Residue replacements in a minibinder against a DUF1398 family protein

The target is a DUF1398 family protein from Polynucleobacter sp.

Target sequence: MIDQNTKTVIEACAQKSHDGLITFPEVLGQLVSVGVQSYFVDYRLAYITYYLNSNEAYQIPTEMPTLPVPSPFKKEEMISAIRRAQGDQVRYPEFLRLTMLAGCVGYTVWITGKHVTYFGAQGETHIEHFPGQ

Starting binder sequence: SIEELAEIFDYLIYYAQAIRYAIEALQELRREMARNRRRSRRRGNRRERDEDARRLRRFFRFRLKRLRQLVRQFIRALRRFIRLAASQ

Predicted complex (target, then binder):
């Protein structure tokens, strides 16, 4: 059973990310503290699924652009959006829009594995390792 | 142009599918809310049940907002399609 504090921390991390009030390393720290192992952001379904060390899953709705997602996965445009987000040139909602336009349909943050996998609709992938790794 | 009409039609198909998914998510939330109401009313469970009920209502409103946004986008694209087709 997922306790109420765990649900609250997860929900707060997601909201603060959209509000620009929390950094990615801070989100990772908070999620680790409540036992989150990884999470998947689903652009098409517009929600996030958190997978806990307990083998439980917790899912919340998330804000997503309502733009049509192009079929082609454009790796160079994906990388550009990621670099701009890493450099604080774009906030998280714009990052979602830019990656969606580049063909991203979702991404998994592997907290223990210290990387992010971005997915295209035809199974394309792009892997970004956490900074300093 | 014919290419523009085809492109807008692809957007219409995409929005229609996204609307279907959003409706299915609302239906699932309804089922979860019903399951939560059927949980034991023992003293300890009542607090947790009430917190979950409030959470599920927030999620439902969030999903309803998204459904409305998708429907508005679909209607906007449909109007563009009709106007462009009429101008051909």
């Amino acid at each position: 059973m997922i306790d109420q504090n765990t649900k609250t921390v997860i929900e707060a991390c997601a909201q603060k990310s959209h509000d620009g009030l929390i950094t990615f390393p801070e989100v990772l720290g908070q999620l680790v503290s409540v036992g989150v192992q990884s999470y998947f952001v689903d652009y098409r379904l517009a929600y996030i699924t958190y997978y806990l060390n307990s083998n439980e899953a917790y899912q919340i709705p998330t804000e997503m652009p309502t733009l049509p997602v192009p079929s082609p996965f454009k790796k160079e445009e994906m990388i550009s959006a990621i670099r701009r987000a890493q450099g604080d040139q774009v906030r998280y909602p714009e990052f979602l829009r830019l990656t969606m336009l580049a063909g991203c349909v979702g991404y998994t943050v592997w907290i223990t594995g210290k990387h992010v996998t971005y997915f295209g609709a035809q199974g394309e992938t792009h892997i970004e390792h956490f900074p300093g790794q | 142009s014919i290419e523009e009409l085809a492109e807008i039609f692809d957007y219409l198909i995409y929005y229609a599918q996204a609307i279907r998914y959003a409706i299915e998510a609302l239906q699932e939330l309804r089922r979860e809310m019903a399951r939560n109401r059927r949980r034991s009313r023992r003293r300890g469970n009542r607090r947790e049940r009430d917190e979950d009920a409030r959470r599920l209502r927030r999620f439902f409103r969030f999903r309803l907002k998204r459904l409305r946004q998708l429907v508005r986008q679909f209607i906007r694209a449909l109007r563009r399609f009709i106007r462009l087709a009429a101008s051909q």

All structures and effects on binding described here are computed, not measured.

The first candidate, Y14S+Y21L, alters binder helix 1, where Tyr14 rests against target Leu67, Pro68 and Val69, and Tyr21 against target Leu45. The modelled interface is plausibly more stable, and this design becomes the incumbent, the basis for subsequent replacements. Binder Ser14 hydrogen-bonds to the target Val69 backbone, Leu21 keeps the Leu45 contact, and binder Ala25 now meets target Tyr47. A short hydroxyl side chain may suit the loop backbone, although neither replacement is tested alone.

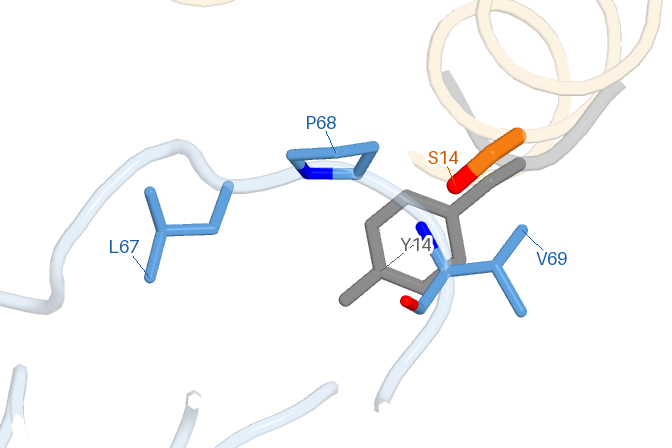
Y14S, with the old side chain in gray, the new one in orange, and target Leu67, Pro68 and Val69 in blue. Each close-up shows one of several predicted models, with close polar atoms joined by dashes; a bond that most other predictions lack is treated as absent in the text.

In Y15E+L29E+F62W, the outgoing Tyr15 hydrogen-bonds to the target Thr66 backbone and touches Pro68, binder Leu29 grazes target Tyr47, and Phe62, in binder helix 2, covers target Pro61, Thr62 and Glu63. The replacements are predicted to weaken binding greatly, and the incumbent stays. No reliable bound arrangement emerges; a charge beside the target loop or the bulk of tryptophan could be responsible.

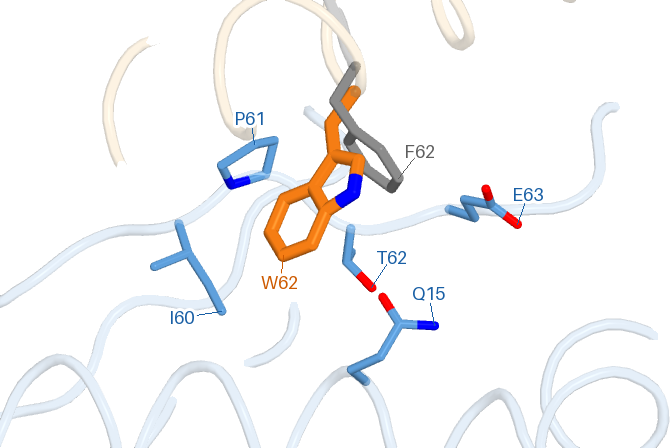
F62W beside target Pro61, Thr62 and Glu63.

Y15F+L26V+E51L removes the hydroxyl that bonds to target Thr66, shortens binder Leu26, which has no persistent partner, and replaces binder Glu51, which touches target Gln4. The predicted consequence is much weaker binding, and the candidate is dropped. The binder cannot be placed with confidence, so the loss of two polar interface groups is only a possible cause.

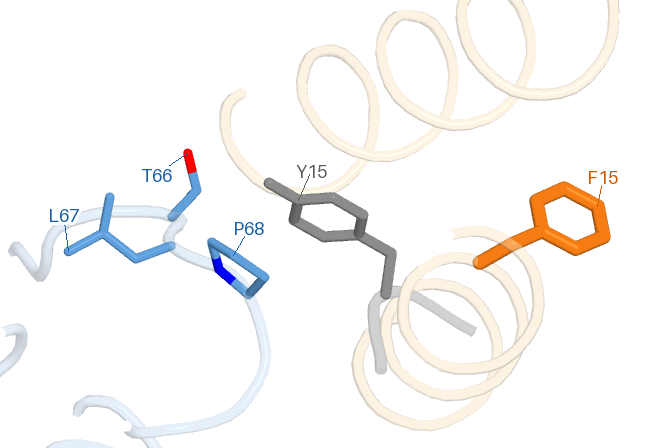
Y15F, overlaid on the incumbent's pose, with target Thr66, Leu67 and Pro68.

L5A+R39E changes two residues of binder helix 1 that make no lasting contact with the target. The computed interface is plausibly as stable as before, and the incumbent is retained. Neither new side chain engages the target, which probably explains the tolerance, although binder Ser14 loses its packing against target Val69.

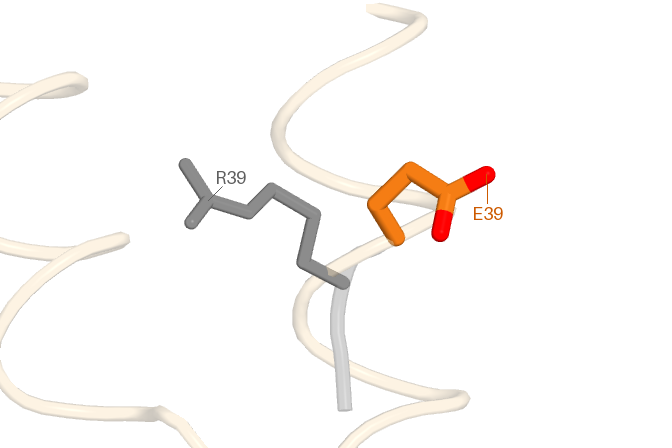
R39E, with no target residue near enough to draw.

Y15F+F59W+F62M replaces three binder aromatics: Tyr15 at target Thr66 and Pro68, Phe59 against target Glu11, Ile60 and Pro61, and Phe62 over target Pro61 to Glu63. This is expected to weaken binding sharply and is not carried forward. Phe15 touches target Leu67 and Pro68 without the hydrogen bond, Trp59 trades target Glu11 for Tyr58, and Met62 keeps the old partners. Binder Arg66 gains a bond to the target Arg44 backbone, but binder Glu51, Asp52 and Arg55 lose contacts with target Gln4 or Lys7. The larger indole may push the binder away from that target helix.

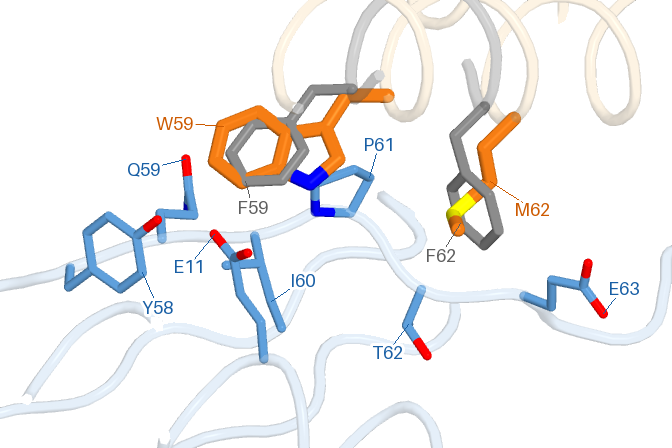
F59W+F62M with target Glu11 and Tyr58 through Glu63.

E48D+F62M acts on binder helix 2, where Glu48 brushes target Met1 and Gln4, and Phe62 covers target Pro61 to Glu63. The predicted consequence is strengthened binding, making this the new incumbent. Asp48 settles against target Gln4 and Met62 against target Pro61 and Thr62, while binder Ser14 loses its loop packing. The shorter acid or the flexible methionine may fit more closely; their contributions cannot be separated.

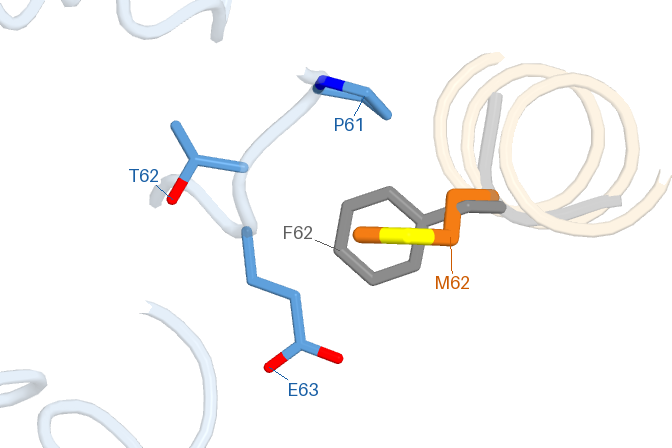
F62M beside target Pro61, Thr62 and Glu63.

Y15F+D48E+Q69R removes the hydroxyl directed at target Thr66, lengthens the acid lying against target Gln4, and replaces binder Gln69, which skims Thr66. The modelled interface is plausibly far less stable, and the incumbent stands. With no dependable pose, contacts cannot show which replacement matters.

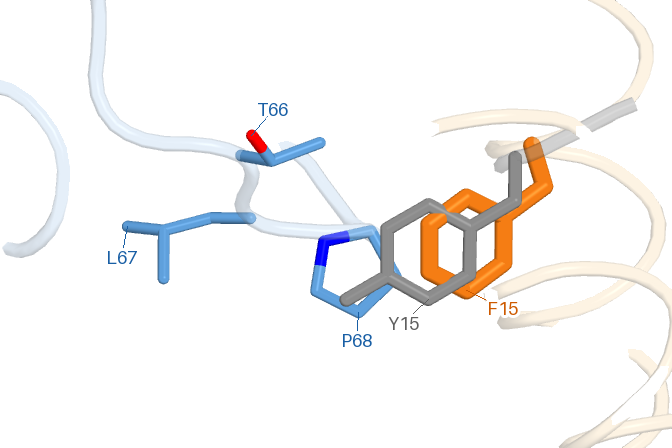
Y15F beside target Thr66, Leu67 and Pro68.

F59L+R63F changes the middle of binder helix 2. Phe59 lies on target Glu11, Ile60 and Pro61, while Arg63 bonds to the backbone of target Leu45 and Ala46 and leans on Tyr47 and Pro61. The pair is predicted to weaken binding severely and is discarded. Placement is uncertain, but leucine may underfill the site at target Ile60, and a rigid ring may fit poorly where arginine lay.

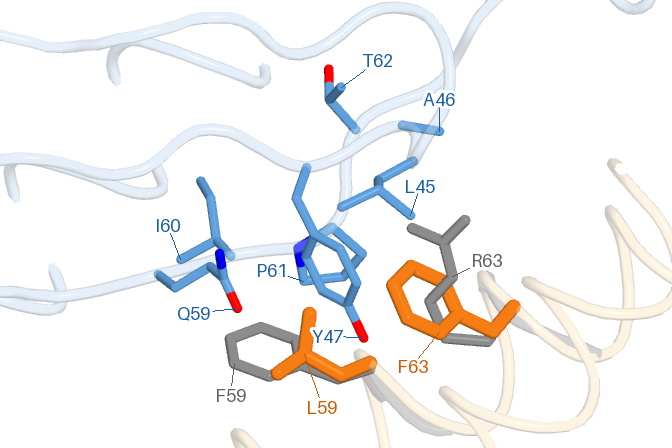
F59L+R63F, overlaid on the incumbent's pose, with target Leu45 to Tyr47 and Gln59 to Thr62.

A25Y+R55L enlarges binder Ala25, which touches target Tyr47, and replaces binder Arg55, which hydrogen-bonds to target Gln4 and Tyr58 and forms a salt bridge with Glu11, despite lying against the like-charged Lys7. The computed consequence is greatly weakened binding, so the incumbent remains. No well-defined complex results. Leucine cannot reproduce arginine's polar network, and the new tyrosine may crowd target Tyr47.

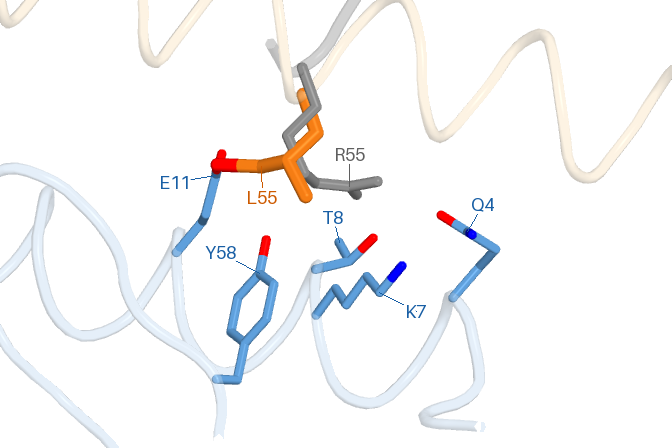
R55L among target Gln4, Lys7, Glu11 and Tyr58.

R55A+R58K replaces both binder arginines that form salt bridges with target Glu11. The predicted interface is plausibly much less stable, and the candidate is set aside. Again the pose is unresolved. Since lysine preserves a positive charge, the loss of Arg55 is the likelier cause, consistent with the preceding candidate.

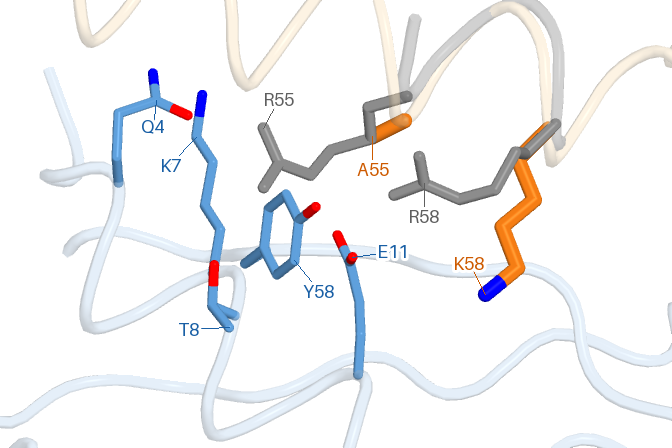
R55A+R58K, overlaid on the incumbent's pose, with target Gln4, Lys7, Glu11 and Tyr58.

R39E+F59W+M62L replaces binder Arg39, which in this incumbent touches target Met1, along with Phe59 and Met62, which share target Pro61. The replacements are expected to weaken binding and are not kept. Glu39 has no stable partner, Trp59 again exchanges target Glu11 for Tyr58, and Leu62 exchanges target Thr62 for Glu63. The recurring shift suggests that tryptophan fits this site less well than phenylalanine.

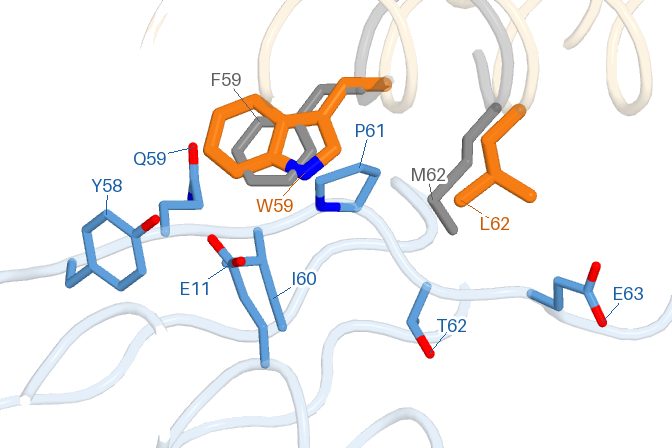
F59W+M62L with target Glu11 and Tyr58 through Glu63.

In Y11D+R63Q+K65R, the outgoing Tyr11 rests on target Pro68, Arg63 bonds to the target Leu45 and Ala46 backbone, and Lys65 pairs with target Glu63. The predicted consequence is stronger binding, and the candidate becomes the incumbent. Asp11 stays on Pro68, where binder Ser14 regains contact; Gln63 keeps target Tyr47 and Pro61 without the backbone bonds; and Arg65 scarcely reaches Glu63. These changes, mostly losses, do not explain the gain.

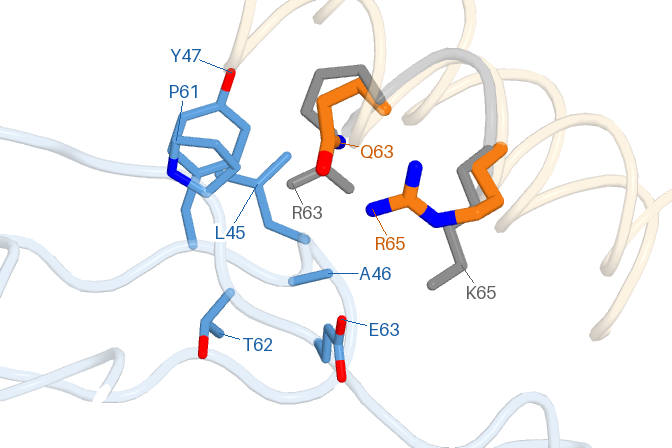
R63Q+K65R with target Leu45 to Tyr47 and Pro61 to Glu63.

Y15F+Q63R removes the hydroxyl bonded to target Thr66 and restores arginine where binder Gln63 meets target Tyr47 and Pro61. The modelled interface is plausibly as stable as before, leaving the incumbent in place. Phe15 still lies on target Leu67 and Pro68, and Arg63 bonds to the target Ala46 backbone. The hydroxyl thus appears dispensable here, although the regained bond may offset its loss.

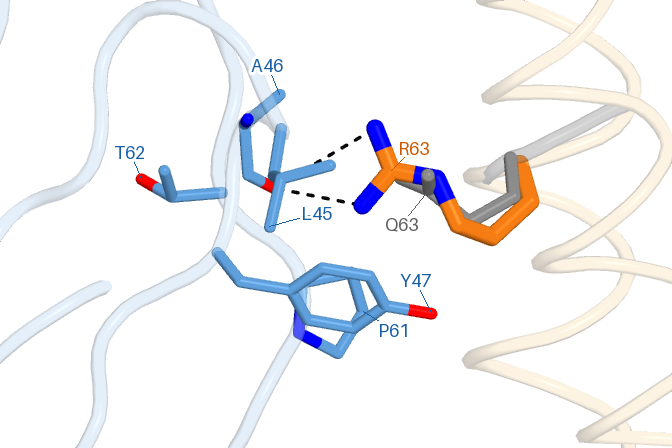
Q63R beside target Leu45, Ala46, Tyr47 and Pro61.

E24M+Q69R replaces binder Glu24, which lacks a consistent target partner, and Gln69, which only skims target Thr66. The pair is predicted to leave binding about as it is and is not adopted. Met24 stays unengaged, while Arg69 forms a salt bridge with target Glu63 that may be too exposed to water to add much.

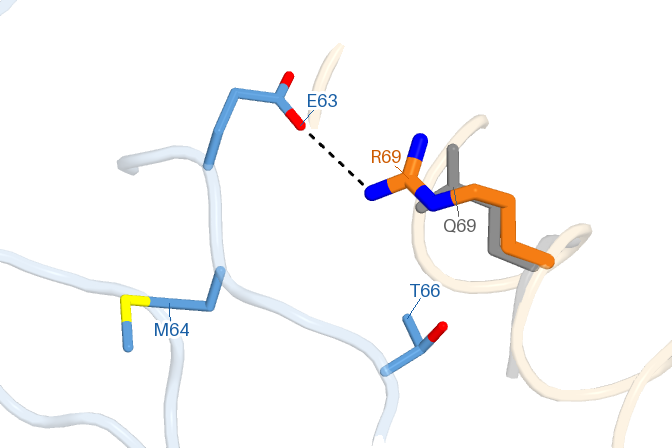
Q69R beside target Glu63, Met64 and Thr66.

D52H+R58H replaces binder Asp52, which hydrogen-bonds to target Gln4 and pairs with Lys7, and binder Arg58, which pairs with target Glu11. The expected consequence is weakened binding, and the incumbent is kept. Neither histidine holds a contact, suggesting that a largely neutral ring cannot stand in for charges complementary to this target helix.

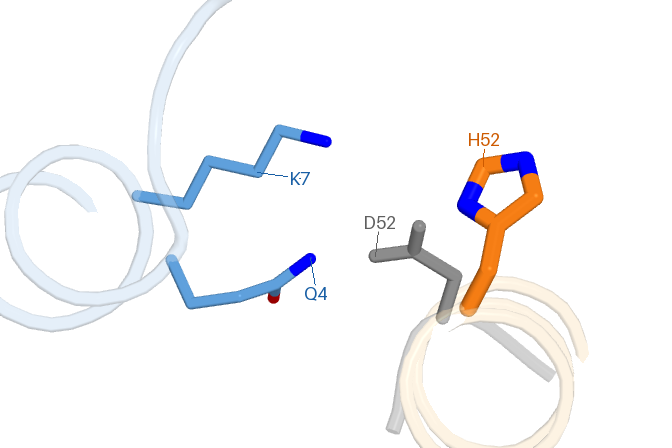
D52H beside target Gln4 and Lys7.

Q69R+I75E changes binder Gln69, at the fringe of target Thr66, and binder Ile75, which has no sustained contact. The computed interface is plausibly about as stable as that of the incumbent, which stays. Glu75 finds no partner and Arg69 again bridges to target Glu63, supporting the inference that this ion pair contributes little.

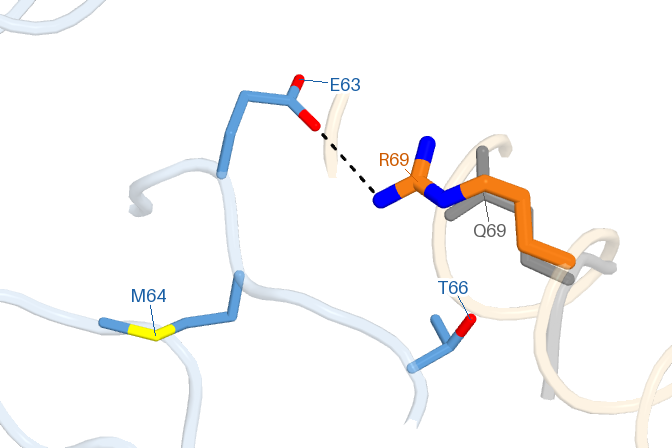
Q69R with target Glu63, Met64 and Thr66.

S14I+Q63V+R66M replaces three polar binder residues: Ser14, bonded to the target Val69 backbone; Gln63, against target Tyr47 and Pro61; and Arg66, which touches target Ala46 and bonds to the Met64 backbone. The set is predicted to weaken binding drastically and is rejected. No trustworthy pose is obtained, but the new side chains cannot donate those hydrogen bonds, and branched residues may also fit poorly.

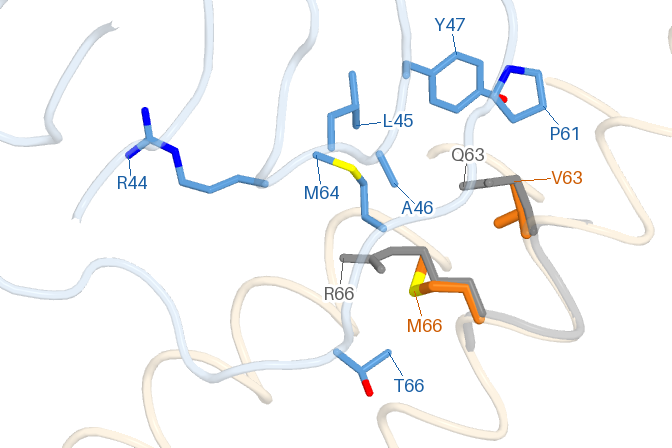
Q63V+R66M, overlaid on the incumbent's pose, with target Ala46, Tyr47, Pro61 and Met64.

The best design overall carries Y11D+Y14S+Y21L+E48D+F62M+R63Q+K65R. Its interface is modelled with confidence, and its predicted binding is far better than that of the starting design.

Final binder sequence: SIEELAEIFDDLISYAQAIRLAIEALQELRREMARNRRRSRRRGNRRDRDEDARRLRRFFRMQLRRLRQLVRQFIRALRRFIRLAASQ

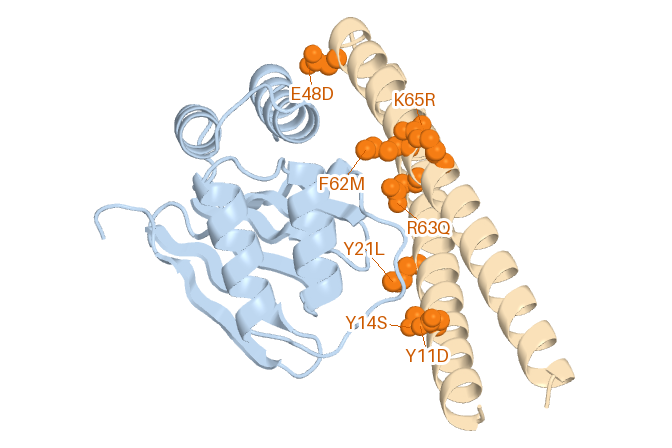
The final complex, with the target in pale blue, the binder in pale orange, and side chains that differ from the start as orange spheres.

Because replacements come in groups, preferences at single positions remain inferences. Against target Gln4, Lys7 and Glu11, the predictions favor complementary charges at binder Asp52, Arg55 and Arg58, flanked by Asp48 and Glu51. Around target Ile60 and Pro61, they favor binder Phe59, a flexible Met62, and glutamine or arginine at position 63. Along the target loop from Met64 to Val69, they favor hydrogen-bond donors at binder Ser14 and Arg66 and an aromatic ring at position 15, most safely tyrosine. Binder Asp11 rests on target Pro68, and binder Leu21 covers target Arg44 and Leu45. The predictions disfavor removing the charges facing the target helix, resizing binder Phe59, or making binder positions 63 and 66 nonpolar, and they show no evident benefit from an added salt bridge to target Glu63.